Editing a minibinder against V-type proton ATPase subunit E

The target is V-type proton ATPase subunit E from unclassified Candidatus Arthromitus.

Target sequence: MSDFKNLVDKIISDAELKKRDIVDKAKEESEKIVLNKIEEANDYKEKILNRARVEGKELREKMISKCELKIRNNRLDAKRKVLDEIFDKSLSQLLNLDKDEFKSYLVRTLNNLKLNGEYGLLISSDYSDIIPELLVDLNSKVSDDLKILEVKPSDNLKGGFILEKDGVFINYSFEVLVDSIRDEIEFEVSNLLFN

Starting binder: MSETKADTKLEQLRKFVIHFKAAEENQEKMEKLEEKIEEDGEPSEEDEEKLEELYEYQEYNYEELKEILVMIDSGQKIQ

A model of the two together, with the target as the first chain:
Amino acid sequence: MSDFKNLVDKIISDAELKKRDIVDKAKEESEKIVLNKIEEANDYKEKILNRARVEGKELREKMISKCELKIRNNRLDAKRKVLDEIFDKSLSQLLNLDKDEFKSYLVRTLNNLKLNGEYGLLISSDYSDIIPELLVDLNSKVSDDLKILEVKPSDNLKGGFILEKDGVFINYSFEVLVDSIRDEIEFEVSNLLFN
Amino acid sequence: MSETKADTKLEQLRKFVIHFKAAEENQEKMEKLEEKIEEDGEPSEEDEEKLEELYEYQEYNYEELKEILVMIDSGQKIQ
Repeated sequence: MSDFKNLVDKIISDAELKKRDIVDKAKEESEKIVLNKIEEANDYKEKILNRARVEGKELREKMISKCELKIRNNRLDAKRKVLDEIFDKSLSQLLNLDKDEFKSYLVRTLNNLKLNGEYGLLISSDYSDIIPELLVDLNSKVSDDLKILEVKPSDNLKGGFILEKDGVFINYSFEVLVDSIRDEIEFEVSNLLFN
Repeated sequence: MSETKADTKLEQLRKFVIHFKAAEENQEKMEKLEEKIEEDGEPSEEDEEKLEELYEYQEYNYEELKEILVMIDSGQKIQ
């Protein structure tokens, strides 16, 4: 009786141990599969995040480069406007010289040119009323090598003077002198814009 | 005969052009050296010294331009 019962109990116990081992191995395999899938999902997530970070950095850099170009172009336009104001104001001040200051400029400039011979002089019509006095003053104060034959008013200049000899005109008007100085800057600004 | 007010105004414009052109050229040099330093990550002692010289020259040019602009804006030397 006890020997048979002990054999049966052993057979049942061995079957339960084998059953438990099969279930435990199946759980381990299931847990390994789940962990591998989680790892694969995390790797894929990290690749997506890294690609998005790289693409975002590239886009940000492109946007910054575009903004820098726009700022440069706006700065060049602002510089041109400031330059125009400076030259326009300076020309206006030169065009509004009082008559004594204009006479002094003429005498000094004609002497510094070291001209020889006989010339006609054109000035702005705004100074027409001083022409007789001016002609006398100029010829008394300029070099003996230079003679001003006549001074004529002209509407072809706003300030400064134009010399005439034998149909040849030498333009010393203020608008031409100021434009010549301005052109040195505008040439360089144009080069910066095209290069 | 001494300089007239008109001569002074024209000379102010000529000096303005000189310093404006110098400032523009120097600005390009400053920007190029700043880009080089940024790409290198850490400036050499030579590059830092050169950049400081460029900054000092730019300050000089701006001080000269500022003085000329004040004179032109006021118009005091014409009157």

Every structure and effect described here comes from computational prediction, not from measurement.

The first step makes p.Lys5Ala and p.Leu10His in the starting binder, our initial template. Lys5 rests against the target's Glu101, and Leu10 against its Leu94 and Leu177. The predicted effect is much weaker binding. The model finds no dependable placement for the variant, plausibly because polar histidine suits a leucine-lined site poorly, though the loss of Lys5 may contribute.

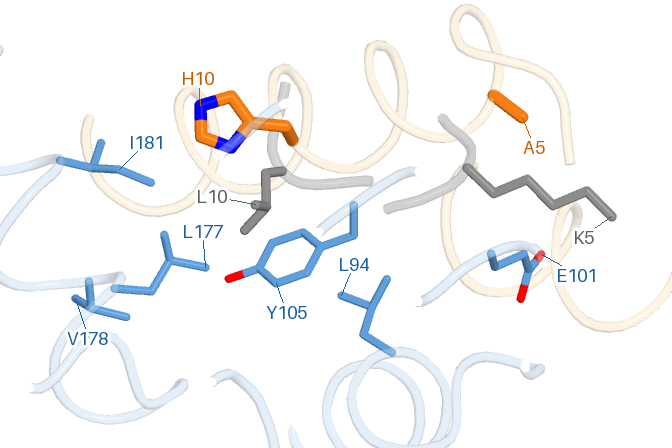
Edits p.Leu10His and p.Lys5Ala near the target's Leu94, Glu101 and Leu177, with old side chains gray, new ones orange and target residues blue. Dashes in these pictures mark polar contacts in a single prediction; the text counts only contacts that most of the models share.

Next come p.Asp7Asn and p.Lys9Gly. Asp7 touches the target's Tyr105 and forms a salt bridge with its Arg108, while Lys9 lies along the target's Ser90, Gln93 and Leu94, hydrogen bonding to Gln93. Bottom line: poorer predicted binding. Neutral Asn7 keeps only Tyr105, and Gly9 has no lasting contact. Either loss could matter, and glycine also tends to destabilize a helix.

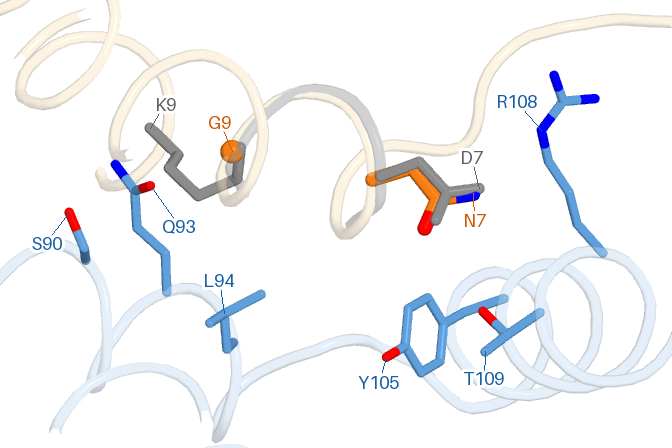
Edits p.Asp7Asn and p.Lys9Gly with the target's Ser90, Gln93, Leu94, Tyr105 and Arg108.

The following step pairs p.Asp7Glu, at the same salt bridge, with p.Phe20Tyr, whose original ring meets the target's Leu83 and Ile185. The variant is predicted to bind more tightly, and it becomes the template. Both new residues keep the old partners, and the binder's Met1 gains a backbone hydrogen bond to the target's Arg108 as Thr4 leaves it. Glutamate's longer reach and greater ease in a helix may help, but the tyrosine could equally be responsible.

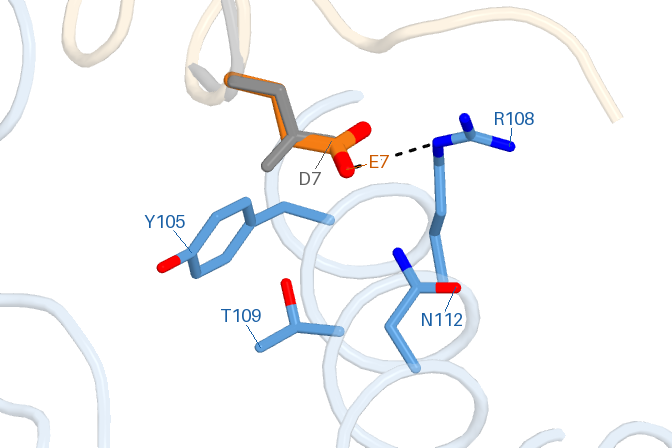
Edit p.Asp7Glu beside the target's Tyr105 and Arg108.

Now p.Glu7His replaces the acid paired with the target's Arg108, and p.Leu69Met changes a second-helix residue touching its Ile86. The computed affinity stays about where it was, so the template stands. Met69 still meets Ile86. His7 remains against the target's Tyr105 and Arg108 and hydrogen bonds to its Thr109, which may make up for the missing salt bridge.

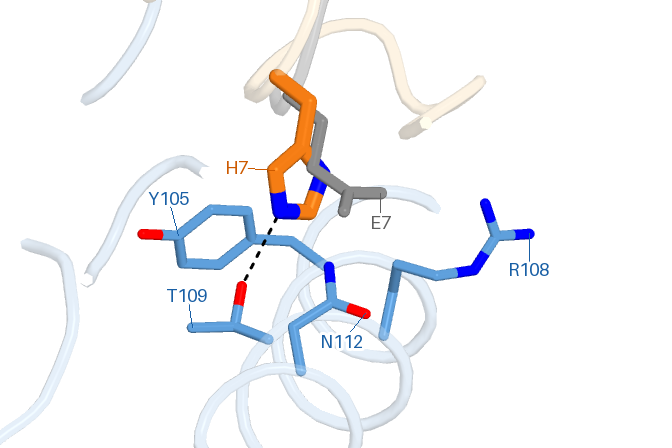
Edit p.Glu7His with the target's Tyr105, Arg108 and Thr109.

Edits p.Glu7Trp and p.Glu24Trp replace acids that form salt bridges with the target's Arg108 and Lys79, respectively. They leave the modelled hold on the target much looser. Trp7 hydrogen bonds to the target's Thr109 and Trp24 reaches its Leu192, but the binder shifts, and its Leu10 loses the target's Leu94. Bulky rings at both ends of this stretch of helix may unseat it, on top of removing the charge pairs.

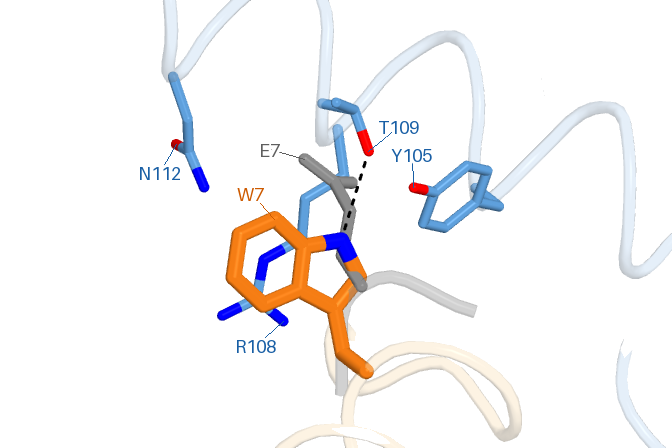
Edit p.Glu7Trp with the target's Tyr105, Arg108 and Thr109.

The next step combines p.Ala6Leu, p.Lys9Glu, p.Leu10Lys and p.Ile72Leu. On the target, Ala6 touches Tyr105 and Phe174, Lys9 the patch around Gln93, Leu10 the pair Leu94 and Leu177, and Ile72 both Lys89 and Gln93. Binding is expected to get far weaker, and no reliable complex emerges. Burying a charge at position 10 is one suspect, and crowding the target's aromatic rings at position 6 is another.

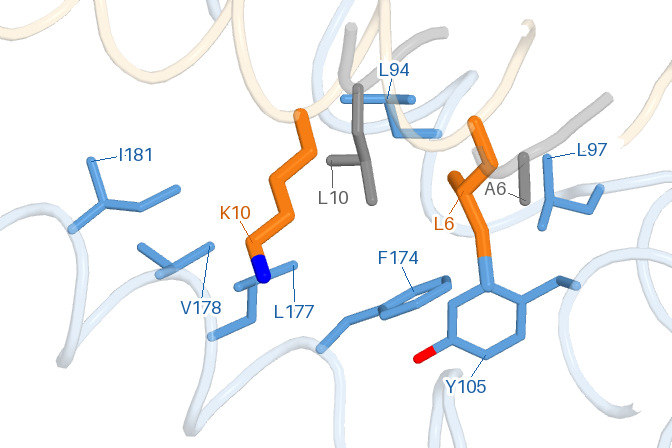
Edits p.Ala6Leu and p.Leu10Lys among the target's Leu94, Tyr105, Phe174 and Leu177.

With p.Glu3Trp and p.Glu7Tyr, aromatics replace an acid that only grazes the target's Arg108 and the acid that pairs with it. The predicted bottom line is poorer binding. Trp3 stays peripheral, Tyr7 swaps the salt bridge for a hydrogen bond to the target's Thr109, and the binder's Thr4 loses the target's Tyr105. Histidine makes the same swap without evident cost, so the larger rings may be disturbing the binder's N-terminal end.

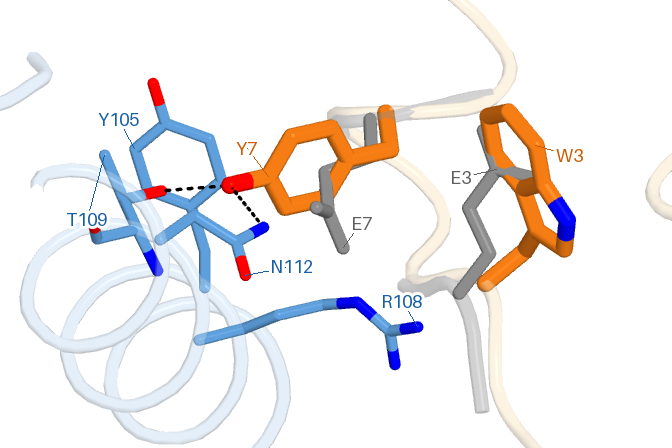
Edits p.Glu7Tyr and p.Glu3Trp near the target's Tyr105, Arg108 and Thr109.

Then come p.Lys5Ala, p.Glu7Leu, p.Lys9His and p.Leu10Val, at residues whose target partners include Glu101, Arg108, Gln93 and Leu177, in that order. This variant is predicted to bind far less tightly than the template, with no trustworthy placement to inspect. Valine is hydrophobic but short and branched near the backbone, so it may underfill the leucine's site. The other edits also remove charges, which leaves the cause open.

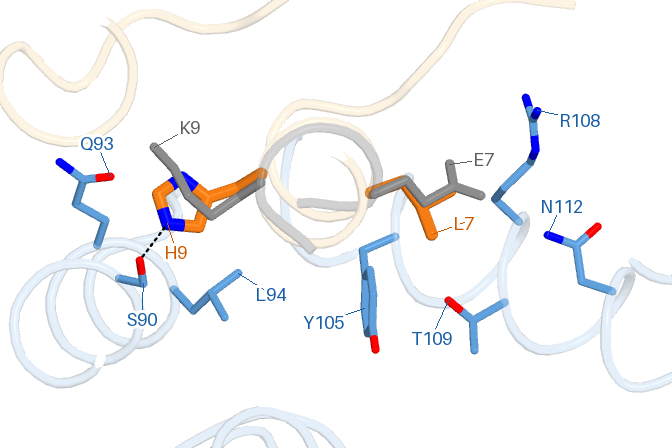
Edits p.Glu7Leu and p.Lys9His with the target's Ser90, Gln93, Tyr105 and Arg108.

Another step makes p.Ser2Ala, p.Glu7Leu, p.Leu10Phe and p.Arg14Glu. Ser2 brushes the target's Arg108, Glu7 pairs with it, Leu10 meets the target's Leu94 and Leu177, and Arg14 lies against its Ile181. Predicted affinity falls sharply, and the model cannot settle on a binding mode. A rigid ring may fit position 10 badly, although the lost salt bridge and the charge reversal at 14 are candidates too.

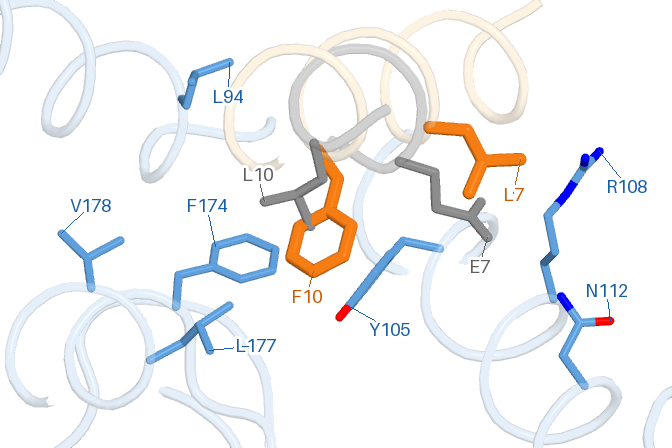
Edits p.Leu10Phe and p.Glu7Leu near the target's Leu94, Tyr105, Arg108 and Leu177.

Edits p.Glu3Asp, p.Lys9Ile, p.Leu10Met and p.Arg14Lys follow. The old residues respectively skim the target's Arg108, cover its Ser90, Gln93 and Leu94, meet its Leu94 and Leu177, and touch its Ile181. The computed hold is much as it was, and the template is retained. Asp3 gains a salt bridge to Arg108, Ile9 covers the same patch without a hydrogen bond, and Lys14 keeps Ile181. Met10 sits against the target's Tyr105 and Leu177, suggesting that a flexible hydrophobic chain of about leucine's size can fit.

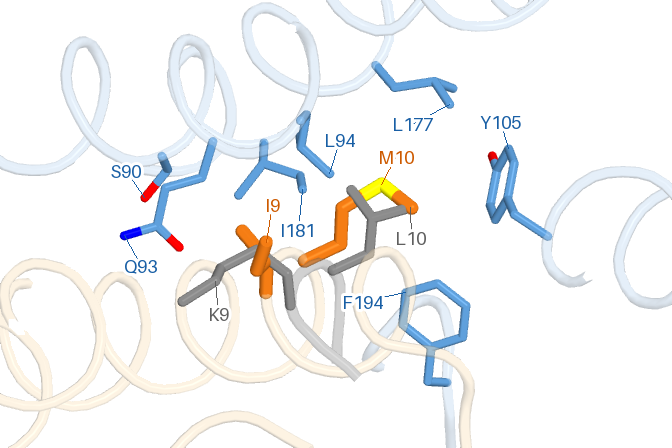
Edits p.Leu10Met and p.Lys9Ile with the target's Ser90, Leu94, Tyr105 and Leu177.

In p.Glu3Leu and p.Lys5Arg, the outgoing glutamate is at the fringe of the target's Arg108, and the lysine contacts its Glu101. Binding is predicted to be neither stronger nor weaker, so neither edit is kept. Leu3 stays marginal. Arg5 makes a salt bridge with Glu101, while the binder's Met1 loses its hydrogen bond to Arg108. An exposed charge pair may simply be worth little here.

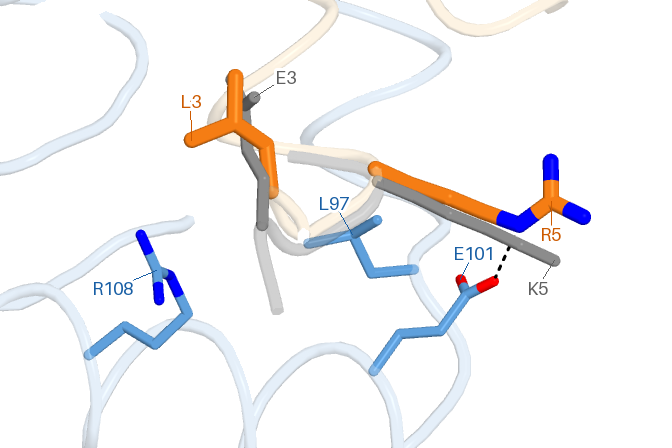
Edits p.Lys5Arg and p.Glu3Leu near the target's Leu97, Glu101 and Arg108.

The next set is p.Ala6Val, p.Lys9Tyr, p.Leu13Tyr and p.Ile78Tyr. Ala6 faces the target's Tyr105 and Phe174, Lys9 its Gln93 patch, and Leu13 nestles among its Phe87, Ser90, Val178 and Ile181. Ile78 has no regular partner. Bottom line: far poorer predicted binding, with no credible docked arrangement. Enlarging residues 6, 9 and 13 along one helical face probably crowds the interface, especially the enclosed site at 13.

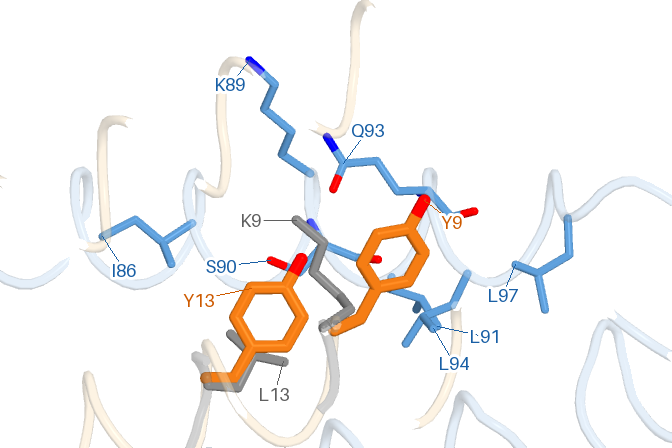
Edits p.Leu13Tyr and p.Lys9Tyr, with the variant laid onto the template's pose, near the target's Ile86, Ser90, Gln93 and Leu94.

Now p.Lys5Asp reverses the charge beside the target's Glu101, and p.Gln79Asn shortens the binder's last residue, which lies free of the target. The variant is modelled to bind less tightly than the template. Asn79 stays free, whereas Asp5 sits close to the similarly charged Glu101. Repulsion is the likeliest explanation, since the positive arginine is tolerated here.

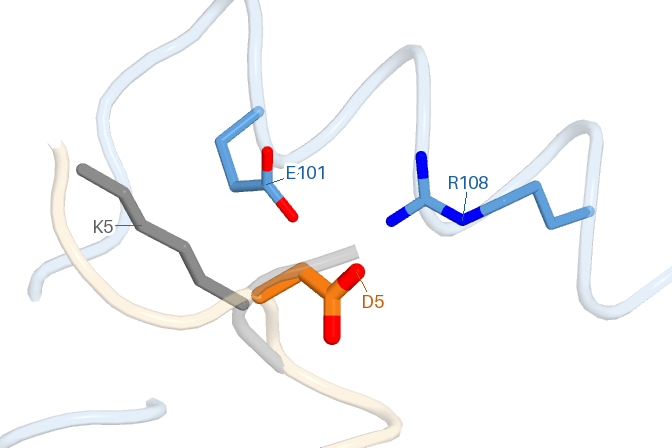
Edit p.Lys5Asp with the target's Glu101 and Arg108.

This step joins p.Lys9Val, p.Leu69Phe, p.Ile72Val and p.Gln76Tyr. On the target, Lys9 covers Ser90, Gln93 and Leu94, Leu69 touches Ile86, Ile72 contacts Lys89 and Gln93, and Gln76 just reaches Gln93. Predicted affinity rises, and the variant becomes the template. Val9 keeps Ser90 and Leu94, Phe69 and Val72 both meet Ile86, and Tyr76 lies against Ser90 and Gln93, hydrogen bonding to the serine. The binder's Lys5 moves from the target's Glu101 to its Gln93 and Leu97. The smaller valine at 9 may make room for the tyrosine, but no edit can be credited alone.

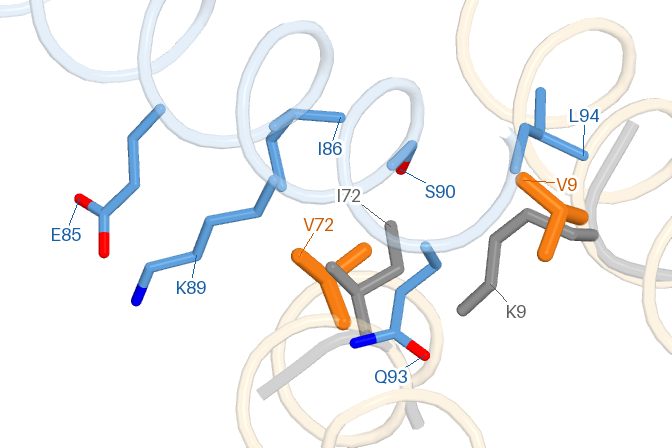
Edits p.Ile72Val and p.Lys9Val with the target's Ile86, Lys89, Ser90 and Leu94.

Next are p.Ser2Thr, p.Lys5Asp, p.Glu7Pro and p.Glu24Gln. Ser2 and Glu7 engage the target's Arg108, Lys5 hydrogen bonds to its Gln93, and Glu24 pairs with its Lys79. These edits leave the predicted hold far looser. All those polar links vanish, and the binder's Met1 lets go of Arg108, although Asp5 now forms a salt bridge there. Proline, lacking a backbone NH, may reshape the start of the helix and compound the losses.

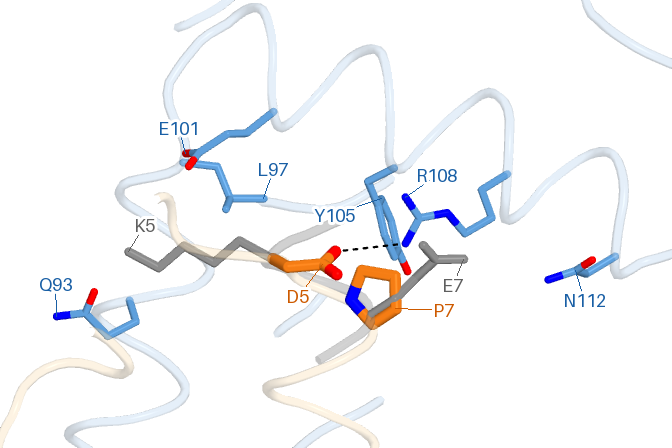
Edits p.Glu7Pro and p.Lys5Asp near the target's Gln93, Glu101, Tyr105 and Arg108.

Then we have p.Glu3Trp, p.Phe16Tyr, p.Tyr20Ile and p.Gly75Glu. Phe16 contacts the target's Leu83, Ile86, Phe87 and Ile185, and Tyr20 its Leu83, Ile185 and Val189, while Glu3 and Gly75 are peripheral. The expected effect is weaker binding. Tyr16 hydrogen bonds to the backbone of the target's Lys79 but gives up Phe87 and Ile185. Ile20 touches only Lys79, and the binder's Glu24 loses its salt bridge. Trp3 and Glu75 add little, so reduced coverage of the hydrophobic surface seems the best explanation.

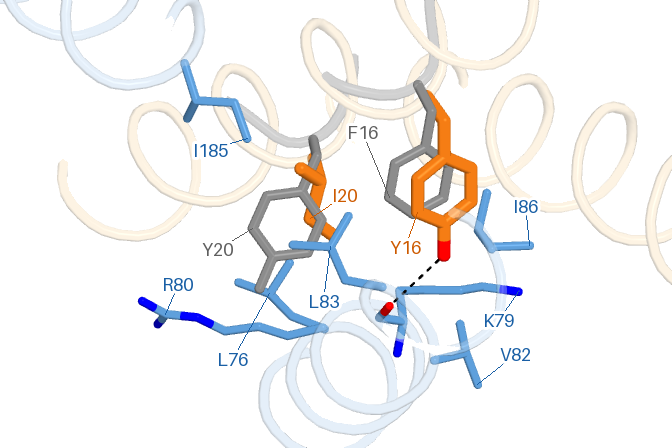
Edits p.Phe16Tyr and p.Tyr20Ile, with the template laid onto the new pose, near the target's Lys79, Leu83, Ile86 and Ile185.

Edits p.Val17Ala, p.Lys21Ile, p.Glu24Ser and p.Asn61Leu come next. On the target, Val17 touches Ile181, Glu184 and Ile185, Lys21 lies along Glu184 and Glu188, and Glu24 pairs with Lys79. Asn61 has no consistent contact. Bottom line: predicted binding is essentially unaffected, and the template stays. Ala17 keeps only Ile185, but Ile21 now reaches it too, perhaps compensating. Ser24 drops the salt bridge, which therefore looks dispensable in this combination, and Leu61 stays clear of the target.

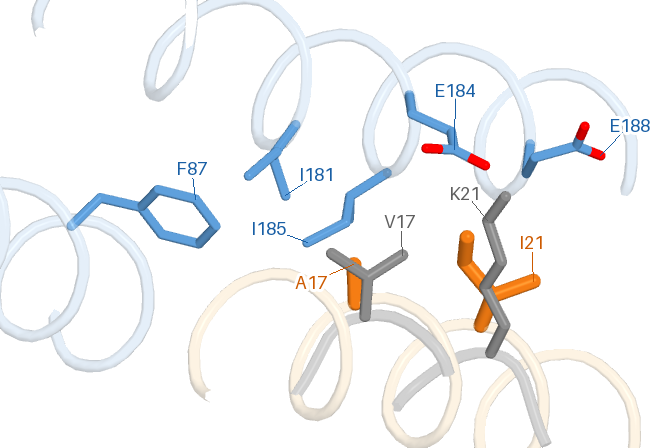
Edits p.Lys21Ile and p.Val17Ala with the target's Ile181, Glu184, Ile185 and Glu188.

With p.Leu13Trp and p.Val72Leu, larger side chains replace the leucine among the target's Phe87, Ser90, Val178 and Ile181 and the valine against its Ile86 and Lys89. The variant is predicted to bind far less tightly than the template. Trp13 reaches further, to the target's Leu83, Ile86 and Arg182, but the binder shifts. Its Tyr20 leaves the target's Ile185, and Leu72 trades the valine's contacts for a backbone hydrogen bond to the target's Gln93. The tryptophan probably overfills its site, gaining local contacts at the expense of the overall fit.

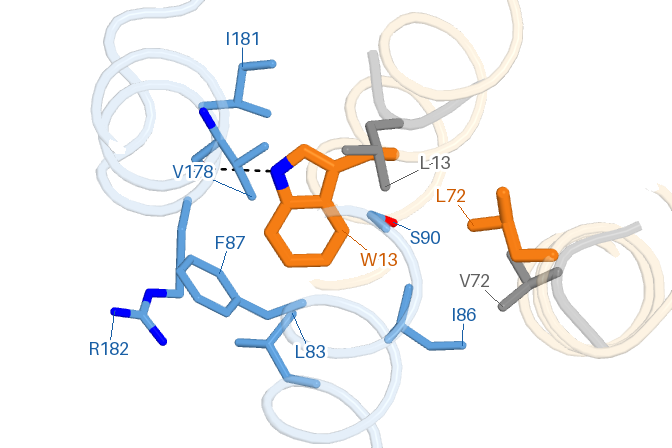
Edits p.Leu13Trp and p.Val72Leu near the target's Ile86, Phe87, Val178 and Ile181.

The best design overall carries p.Asp7Glu, p.Lys9Val, p.Phe20Tyr, p.Leu69Phe, p.Ile72Val and p.Gln76Tyr. It is predicted to bind far better than the starting binder, with a confidently modelled interface.

Final binder: MSETKAETVLEQLRKFVIHYKAAEENQEKMEKLEEKIEEDGEPSEEDEEKLEELYEYQEYNYEELKEIFVMVDSGYKIQ

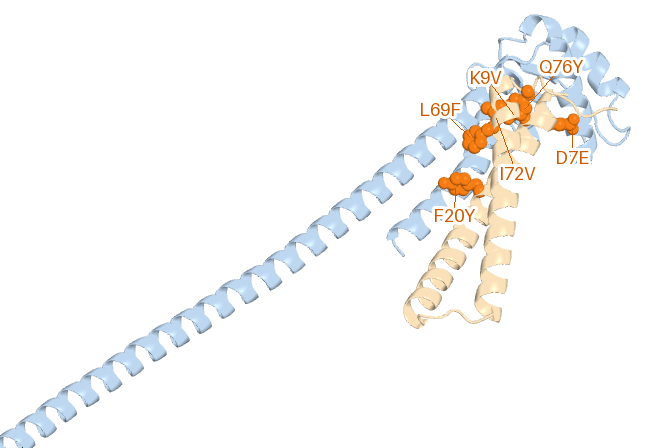
The whole final complex, with the target pale blue, the binder pale orange and side chains that differ from the start as orange spheres.

For this target, the predictions favor a helix with a well-fitted hydrophobic face, though the edits all come in groups and single-position lessons are inferences. The binder's Ala6, Leu10, Leu13, Phe16 and Tyr20 carry that face, running from the target's Tyr105 and Phe174 past Leu177 and Phe87 to Leu83 and Ile185. The favored choices are alanine at 6, leucine or methionine at 10, leucine at 13, phenylalanine at 16 and an aromatic at 20. A compact hydrophobic residue at 9, together with Phe69, Val72 and Tyr76, suits the target's surface from Ile86 to Leu94.

At the rim, the predictions favor glutamate at binder position 7, facing the target's Arg108, with histidine tolerated, and lysine or arginine at 5. Positions 17, 21 and 24 look more forgiving. The predictions disfavor extra bulk at 6 or 13, polar, aromatic or shortened side chains at 10, an acid at 5, glycine at 9, and proline or large rings at 7. New contacts appear to offer little when making them pushes the helix out of place.